# Reading the interface between a minibinder and gluconate 5-dehydrogenase

One isoleucine sits at the crossroads of this site on bacterial gluconate 5-dehydrogenase. Its backbone pairs with a strand of our 66-residue minibinder, while both that strand and the binder's helix lean against it.

Target sequence: MPMEAWHKVLNVNVTGTFLMSKAAGRHMIRQKSGKIINIASVAGLKGTDPRFMDTIGYNTSKGAIVTFTKDLAAKWGPDNVHVNAIAPGFFPTKMSKGLLDQGKEMVLDRTPLRRLGGEEDLMGAALFLASRASDYVTGEILSVDGGMNAV

Starting binder: SPIKAIRRVVRAHIKAQELEPEHMDDPEAFDPPQILGGLFKNEDGEDVFIQTARLLKKGESDDDLN

The two are predicted to dock like this:
């Protein structure tokens, strides 16, 4: 991976998340109320098979979001600001059918629920973390991955 | 609305997976990455901010997230 690509991925994914969290959180801290939901990835929770996903910069950047989420939750919890992340698994794509079929089989083999995720699977997790139902949840990395990260 | 804001961010994440995995770290294939975020109030009037890193292939736009 070129050094320039490495820096771009980290600068946008990590630094960008930090800057936007800081901007959004300023008002939340002042009013002692707010919820921040980051999107990580299962690719940030453990290594990925290079035959399917050979994206070390992306994976590393998503791993940084995990620690960032936990640390910000610790710092902003006293101000009643919640900071959580969703770690999605893999979803259907519009890629070439042949390549998608190979990747799909590898993903399904590693996914206990034996299906890919859909948009509505992420919507439910986001709605939970956005609502009062999660008022005692902060610093959590919620995997929405069909069980992939459990095995 | 809260649902629309969340769905737009969720779709941005899913759209990033439509890209070939070997190209996700390729700087020549994409416009500079950006953060896509949604700020809204939940049913209790609390501010909520949801965000994701967005990768946009050169020549594409965000118009299909709506």
């Amino acid at each position: 991976m070129p050094m320039e690509a490495w820096h771009k991925v980290l600068n946008v994914n990590v630094t960008g998340t930090f800057l936007m969290s800081k901007a959004a959180g300023r008002h939340m801290i002042r009013q002692k109320s707010g919820k921040i939901i980051n999107i990580a990835s299962v690719a940030g929770l453990k290594g990925t098979d290079p035959r399917f996903m050979d994206t070390i910069g992306y994976n590393t950047s998503k791993g940084a979001i995990v620690t960032f989420t936990k640390d910000l939750a610790a710092k902003w919890g006293p101000d009643n600001v919640h900071v959580n992340a969703i770690a999605p698994g893999f979803f259907p794509t519009k890629m070439s059918k042949g390549l998608l079929d190979q990747g799909k089989e590898m993903v399904l083999d590693r996914t206990p629920l034996r299906r890919l995720g859909g948009e509505e699977d992420l919507m439910g997790a986001a709605l939970f973390l956005a609502s009062r139902a999660s008022d005692y949840v902060t610093g959590e990395i919620l995997s929405v991955d069909g069980g992939m990260n459990a095995v | 609305s809260p649902i629309k804001a969340i769905r737009r961010v969720v779709r941005a994440h899913i759209k990033a997976q439509e890209l070939e995995p070997e190209h996700m770290d390729d700087p020549e294939a994409f416009d500079p990455p950006q953060i896509l975020g949604g700020l809204f109030k939940n049913e209790d009037g609390e501010d909520v901010f949801i965000q994701t890193a967005r990768l946009l292939k050169k020549g594409e736009s965000d118009d299909d997230l709506n």

That residue is the target's Ile39. Every structure here is modelled, and every verdict on binding is a prediction drawn from the model rather than a measurement. Each mutant is made from, and compared with, the current lead, initially the starting binder.

## The second strand and its surroundings

Q: Does P21F+E46D weaken or strengthen the binder's grip?

A: It strengthens the predicted grip. On the binder's helix, Pro21 only grazes the target, whereas Phe21 rests against target Phe52, Met95 and Leu100. On the second strand, Glu46 forms a salt bridge with target Lys35 but lies near the like-charged Asp135. The shorter Asp46 leaves both and hydrogen-bonds to target Ser33. Either substitution could be responsible, and both are carried forward.

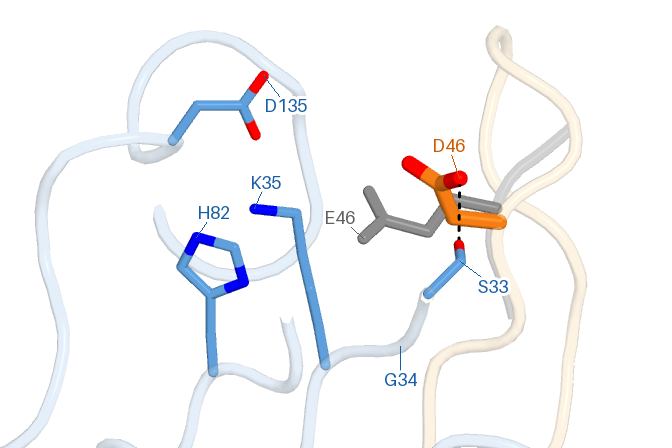
E46D near target Ser33, Lys35 and Asp135, with the old side chain gray, the new one orange and target residues blue. The close-ups each come from a single predicted structure, whose polar contacts are dashed; the text counts only contacts that most of the models share.

Q: Does Q51R favour binding or disfavour it?

A: It disfavours it, in the model. Binder Gln51 hydrogen-bonds to target Ser21 and Asn38. Arginine keeps the Asn38 bond and the backbone pairing with target Ile37 and Ile39, but bonds to Thr17 in place of Ser21. A neutral amide probably fits this polar spot better than a long, charged side chain. Gln51 stays.

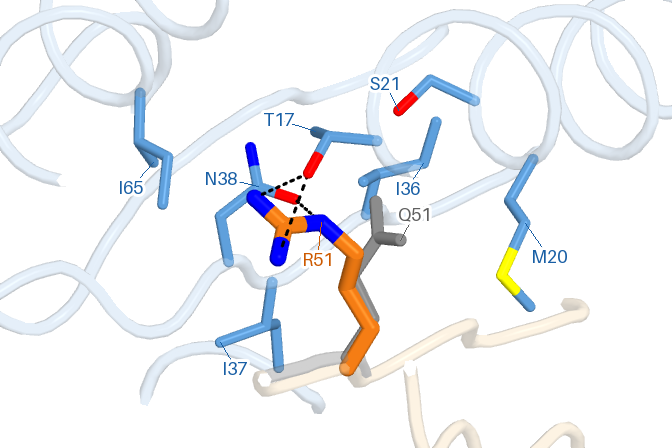
Q51R among target Thr17, Ser21 and Asn38.

Q: What happens to binding in the M24L+P33Y+F49S mutant?

A: It is predicted to go down. Binder Phe49 covers target Met20 and Ala24, while serine retains only the backbone pairing. Leu24 loses methionine's contact with target Leu99, and Tyr33 meets target Val12 as proline does. Uncovering a nonpolar patch is a plausible cost, though no substitution is isolated. None is kept.

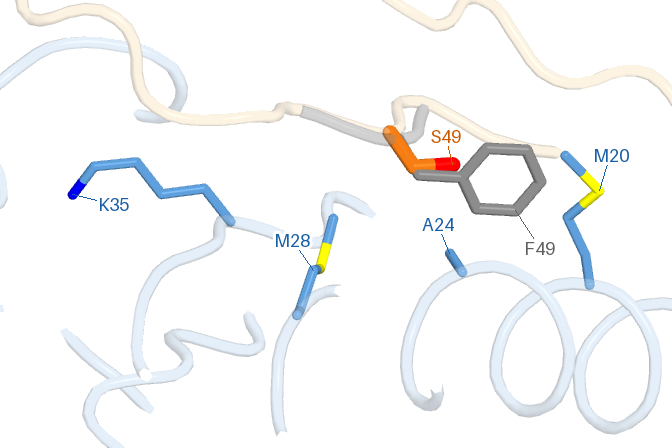
F49S beside target Met20, Ala24 and Met28.

Q: What does P32W+I50W do to predicted binding?

A: Decline, and a large one. Binder Ile50 nestles against target Ile37 and Ile39, and tryptophan reaches further, to Ile86 and Ala126. In a binder loop, Trp32 finds target Ala5 and Lys8, where proline has no lasting partner. These added contacts do not explain the loss. Crowding beside the paired strands or a loosened loop might, and the current lead stands.

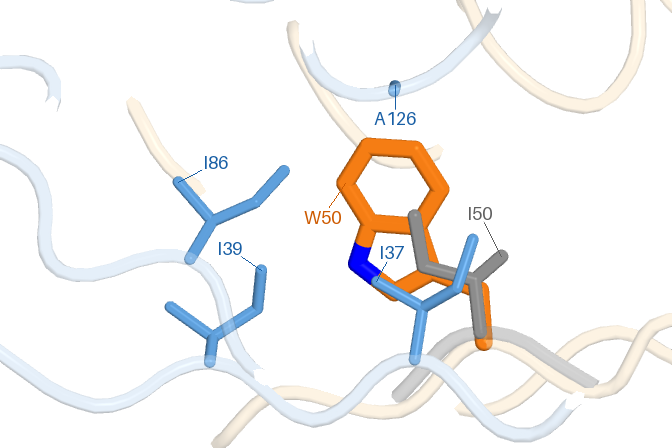
I50W among target Ile37, Ile39, Ile86 and Ala126.

## The helix tip and the loop between the strands

Q: Is the I3L+D44S mutant likely to gain or lose affinity?

A: Likely neither; predicted affinity holds. Near the binder's amino terminus, Leu3 settles against target Leu127, which Ile3 merely brushes. Ser44 gives up aspartate's salt bridge to target Arg132. The effects may be small or may cancel, and neither substitution is kept.

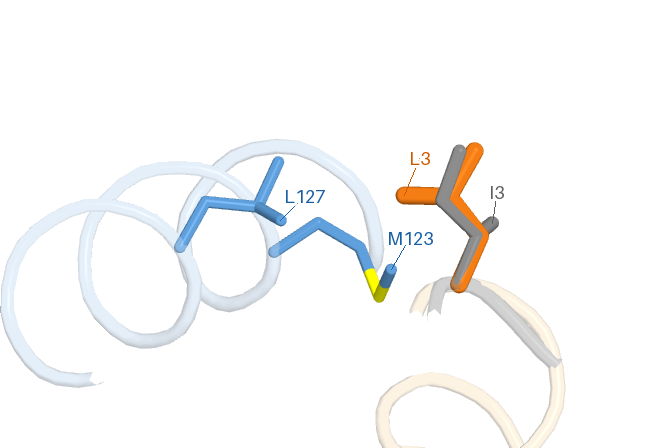
I3L beside target Met123 and Leu127.

## The paired strands and the adjoining helix

Q: Does M24I+Q51S tighten or loosen the binder's hold?

A: It loosens the modelled hold. Binder Ser51 preserves the backbone pairing but loses glutamine's hydrogen bonds to target Ser21 and Asn38, along with its Thr17 contact. Binder residue 24 shifts from target Leu99 to Asp54 and Thr55. Together with Q51R, this suggests that the Ser21 bond matters, although M24I may share the blame. The current lead is unchanged.

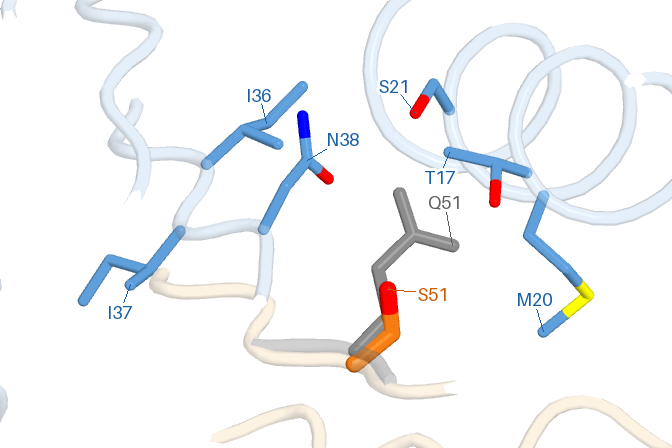
Q51S near target Thr17, Ser21 and Asn38.

Q: Is binding favoured or disfavoured by H13N+D47K?

A: Strongly disfavoured, by the prediction. Binder His13 spans target Ile39 and Pro88, but asparagine reaches only Ile39. Lys47 lies along target Met28 and Gln31, without aspartate's hydrogen bond to Gln31. Binder Ile50 also slips off target Ile39, and Phe40 off target Ala130. Losing the ring, reversing the charge or both may unsettle the packing, and the pair is dropped.

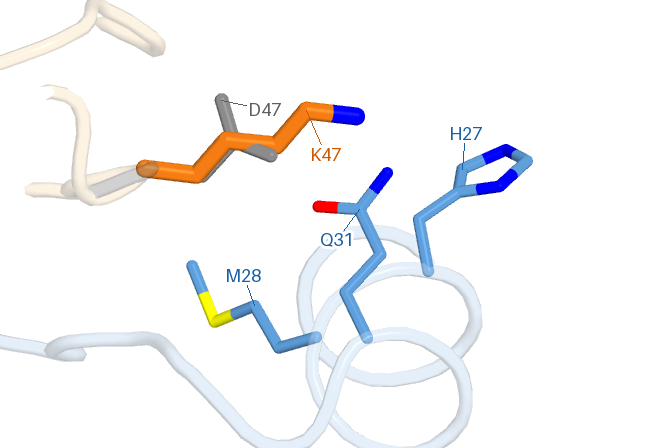
D47K beside target His27, Met28 and Gln31.

Q: What becomes of binding with I6F+E22D+T52S?

A: It is expected to fall sharply. Binder Ile6 fits against target Met123, Ala126 and Leu127. Phenylalanine extends to Ala130 as well, while nearby binder Val10 loses target Met123. Asp22 sheds a faint contact with target Lys94, and Ser52 still touches target Ile39. The bulky ring may wedge the helix out of position, but the other substitutions cannot be excused. All are set aside.

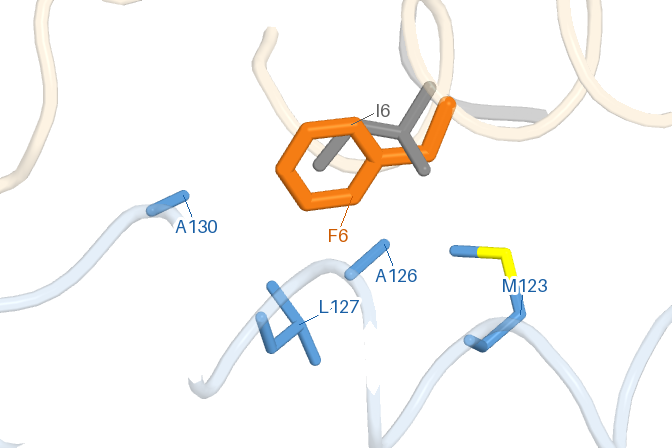
I6F against target Met123, Ala126, Leu127 and Ala130.

## The far end of the helix

Q: What verdict describes the computed effect of H23Y on binding?

A: Improvement. Binder His23 has no stable partner, whereas tyrosine reaches Val9 on a target helix. Its larger aromatic ring presumably covers nonpolar surface that histidine misses. Because this substitution comes alone, we can credit it, and Tyr23 joins the current lead.

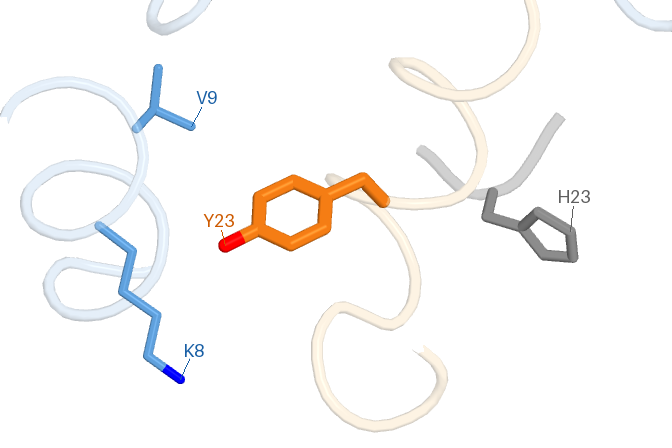
H23Y near target Lys8 and Val9, with the old binder laid onto the new pose.

Q: Should we expect F21D+D44S to gain or lose affinity?

A: Neither; modelled affinity is about level. Binder Asp21 loses phenylalanine's packing against target Met95 and only skims Phe52, Asp54 and Thr55. Ser44 again draws back from target Arg132. The ring at position 21 therefore looks dispensable here, although the current lead stays as it is.

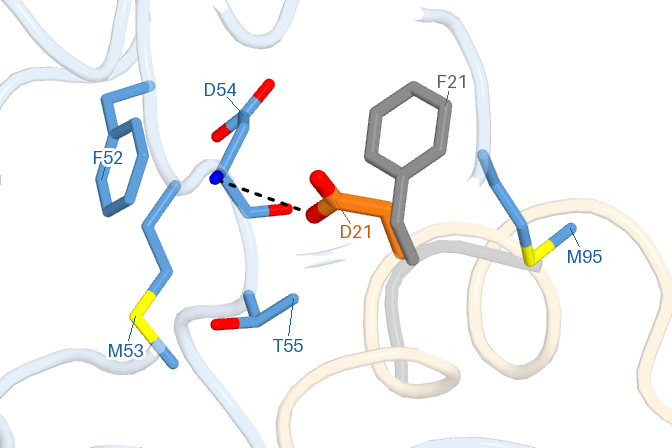
F21D near target Phe52, Asp54, Thr55 and Met95.

Q: Would you say E20M+F21P+A53M weakens or strengthens the grip?

A: It strengthens it, according to the model. Binder Ala53 hardly reaches the target, but Met53 lies against target Val12, Asn13 and Tyr58. Met20 keeps glutamate's contacts with target Thr55 and Tyr58 while removing a charge, and the restored Pro21 meets target Thr55 instead of Met95. Flexible nonpolar chains around target Tyr58 may explain the gain, though we cannot divide the credit. All three are carried forward.

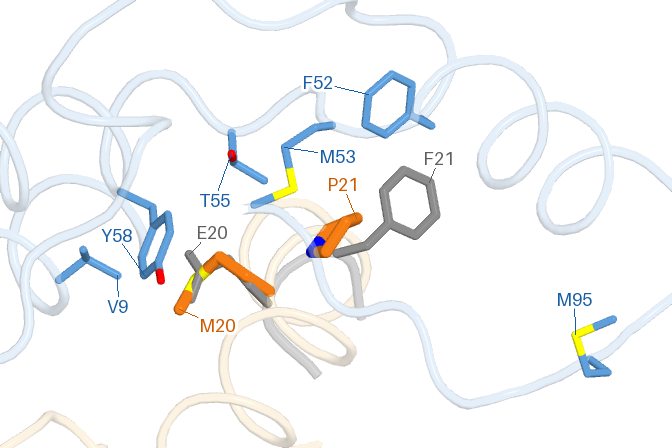
E20M+F21P near target Phe52, Thr55, Tyr58 and Met95.

## The polar entrance to the second strand

Q: Does D44N+D47T work for binding or against it?

A: Neither, it seems from the prediction. Binder Asn44 stays against target Arg132 without the salt bridge. Thr47 exchanges hydrogen bonds to target His27 and Gln31 for packing on His27 and Met28, and its backbone still pairs with target Lys35. Neither negative charge appears essential, but the pair is not adopted.

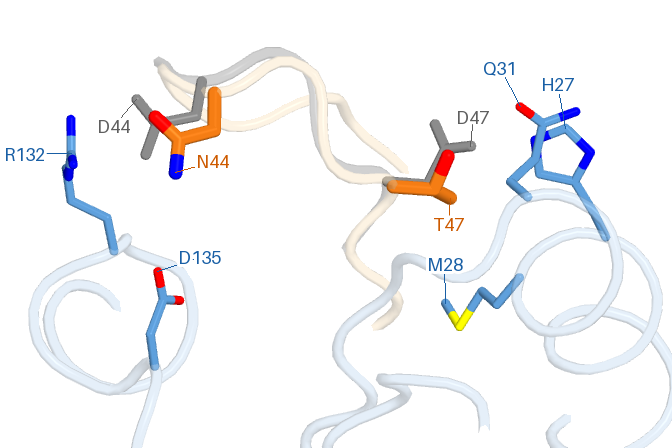
D44N+D47T near target His27, Met28, Gln31 and Arg132.

Q: Where does binding go in the D46S mutant?

A: It is predicted to stay put. Serine, like binder Asp46, hydrogen-bonds to target Ser33, so a short polar side chain seems sufficient. Binder Asp44 loses its salt bridge to target Arg132, while binder Glu43 gains a hydrogen bond to that arginine's backbone. Asp46 remains.

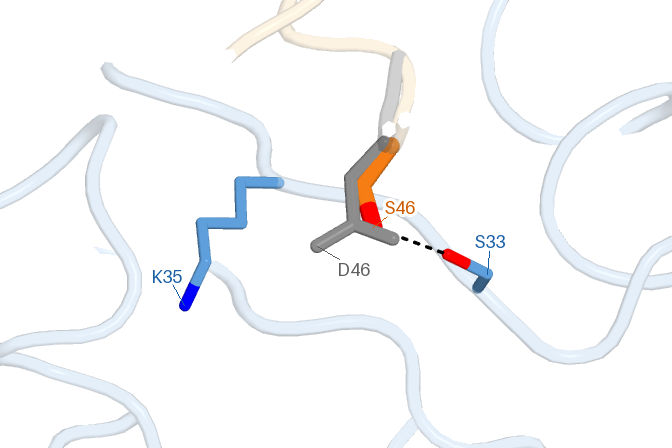
D46S beside target Ser33 and Lys35.

## The surface around target Ile39 and Leu122

Q: What is the predicted consequence of I14M for binding?

A: None. Methionine keeps binder Ile14's contacts with target Phe91, Glu119 and Leu122 and adds Thr93, while binder Arg7 loses its salt bridge to target Glu120. Either nonpolar side chain apparently serves, and Ile14 stays.

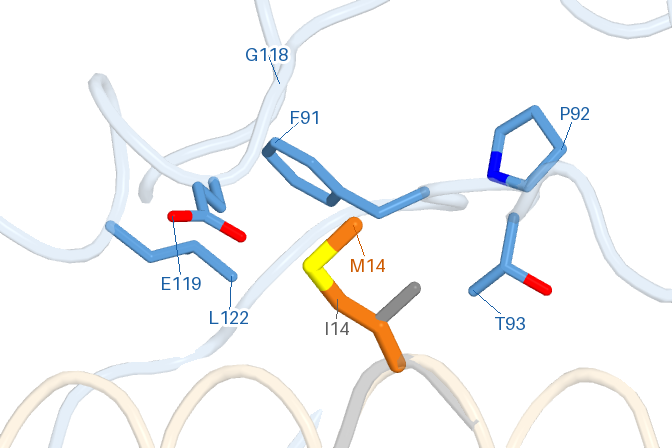
I14M among target Phe91, Thr93, Glu119 and Leu122.

Q: Would T52V gain affinity or lose it?

A: Probably neither; computed affinity holds. Valine has much the same shape as binder Thr52 and likewise touches target Ile39. The hydroxyl thus seems to contribute little, and the current lead keeps threonine.

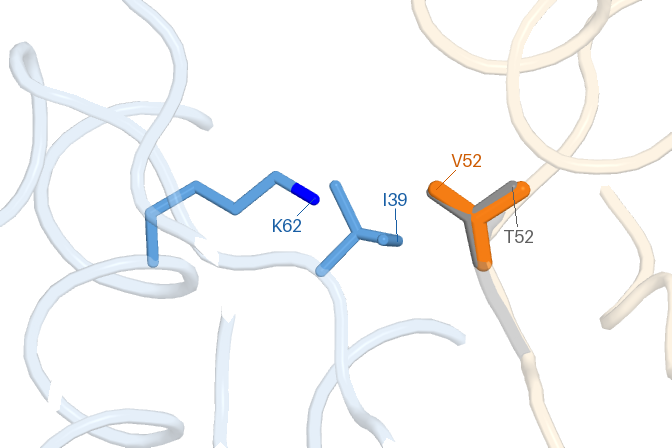
T52V beside target Ile39 and Lys62.

Q: Does H13F make the grip weaker or stronger?

A: Neither; the predicted grip is essentially unchanged. Phenylalanine spans target Ile39 and Pro88 just as binder His13 does. Recall that asparagine loses the Pro88 contact: a ring may matter more here than polarity, although that earlier mutant also carries D47K. His13 is retained.

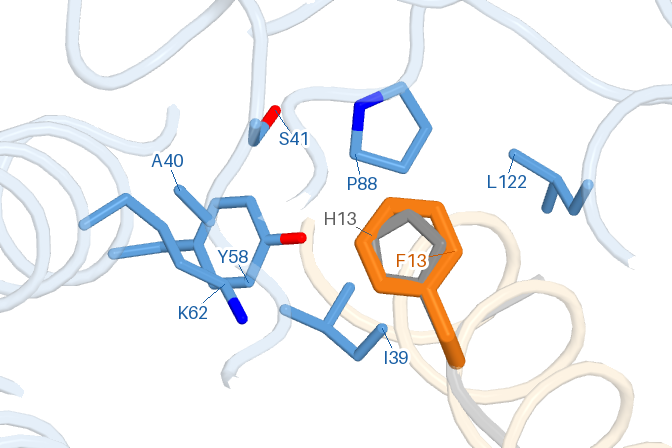
H13F among target Ile39, Pro88 and Leu122.

## The whole interface

The best design combines E20M+H23Y+E46D+A53M, with position 21 back at proline, and is predicted to bind far better than the start.

Final binder: SPIKAIRRVVRAHIKAQELMPEYMDDPEAFDPPQILGGLFKNEDGDDVFIQTMRLLKKGESDDDLN

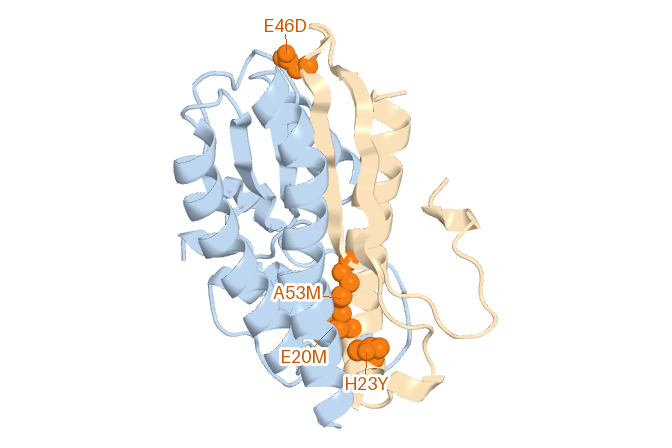
The final complex, with the target pale blue, the binder pale orange and side chains that differ from the start as orange spheres.

What does this target want? The predictions favour a binder strand paired with target Lys35, Ile37 and Ile39. That strand carries phenylalanine at 49, a moderately sized nonpolar residue at 50, glutamine at 51, and threonine or valine at 52. Alongside it, the binder's helix presents nonpolar side chains at 6, 10 and 14, a ring at 13, and arginines at 7 and 11 facing target Glu119.

The models also favour tyrosine at binder position 23 and, as tested together, methionines at 20 and 53. A short polar residue suits 46, while 21 and 44 appear tolerant. They argue against replacing Gln51 with arginine. With less certainty, because these substitutions come in combinations, they also warn against serine at 49 or 51, bulky aromatics at 6 or 50, asparagine at 13 and lysine at 47.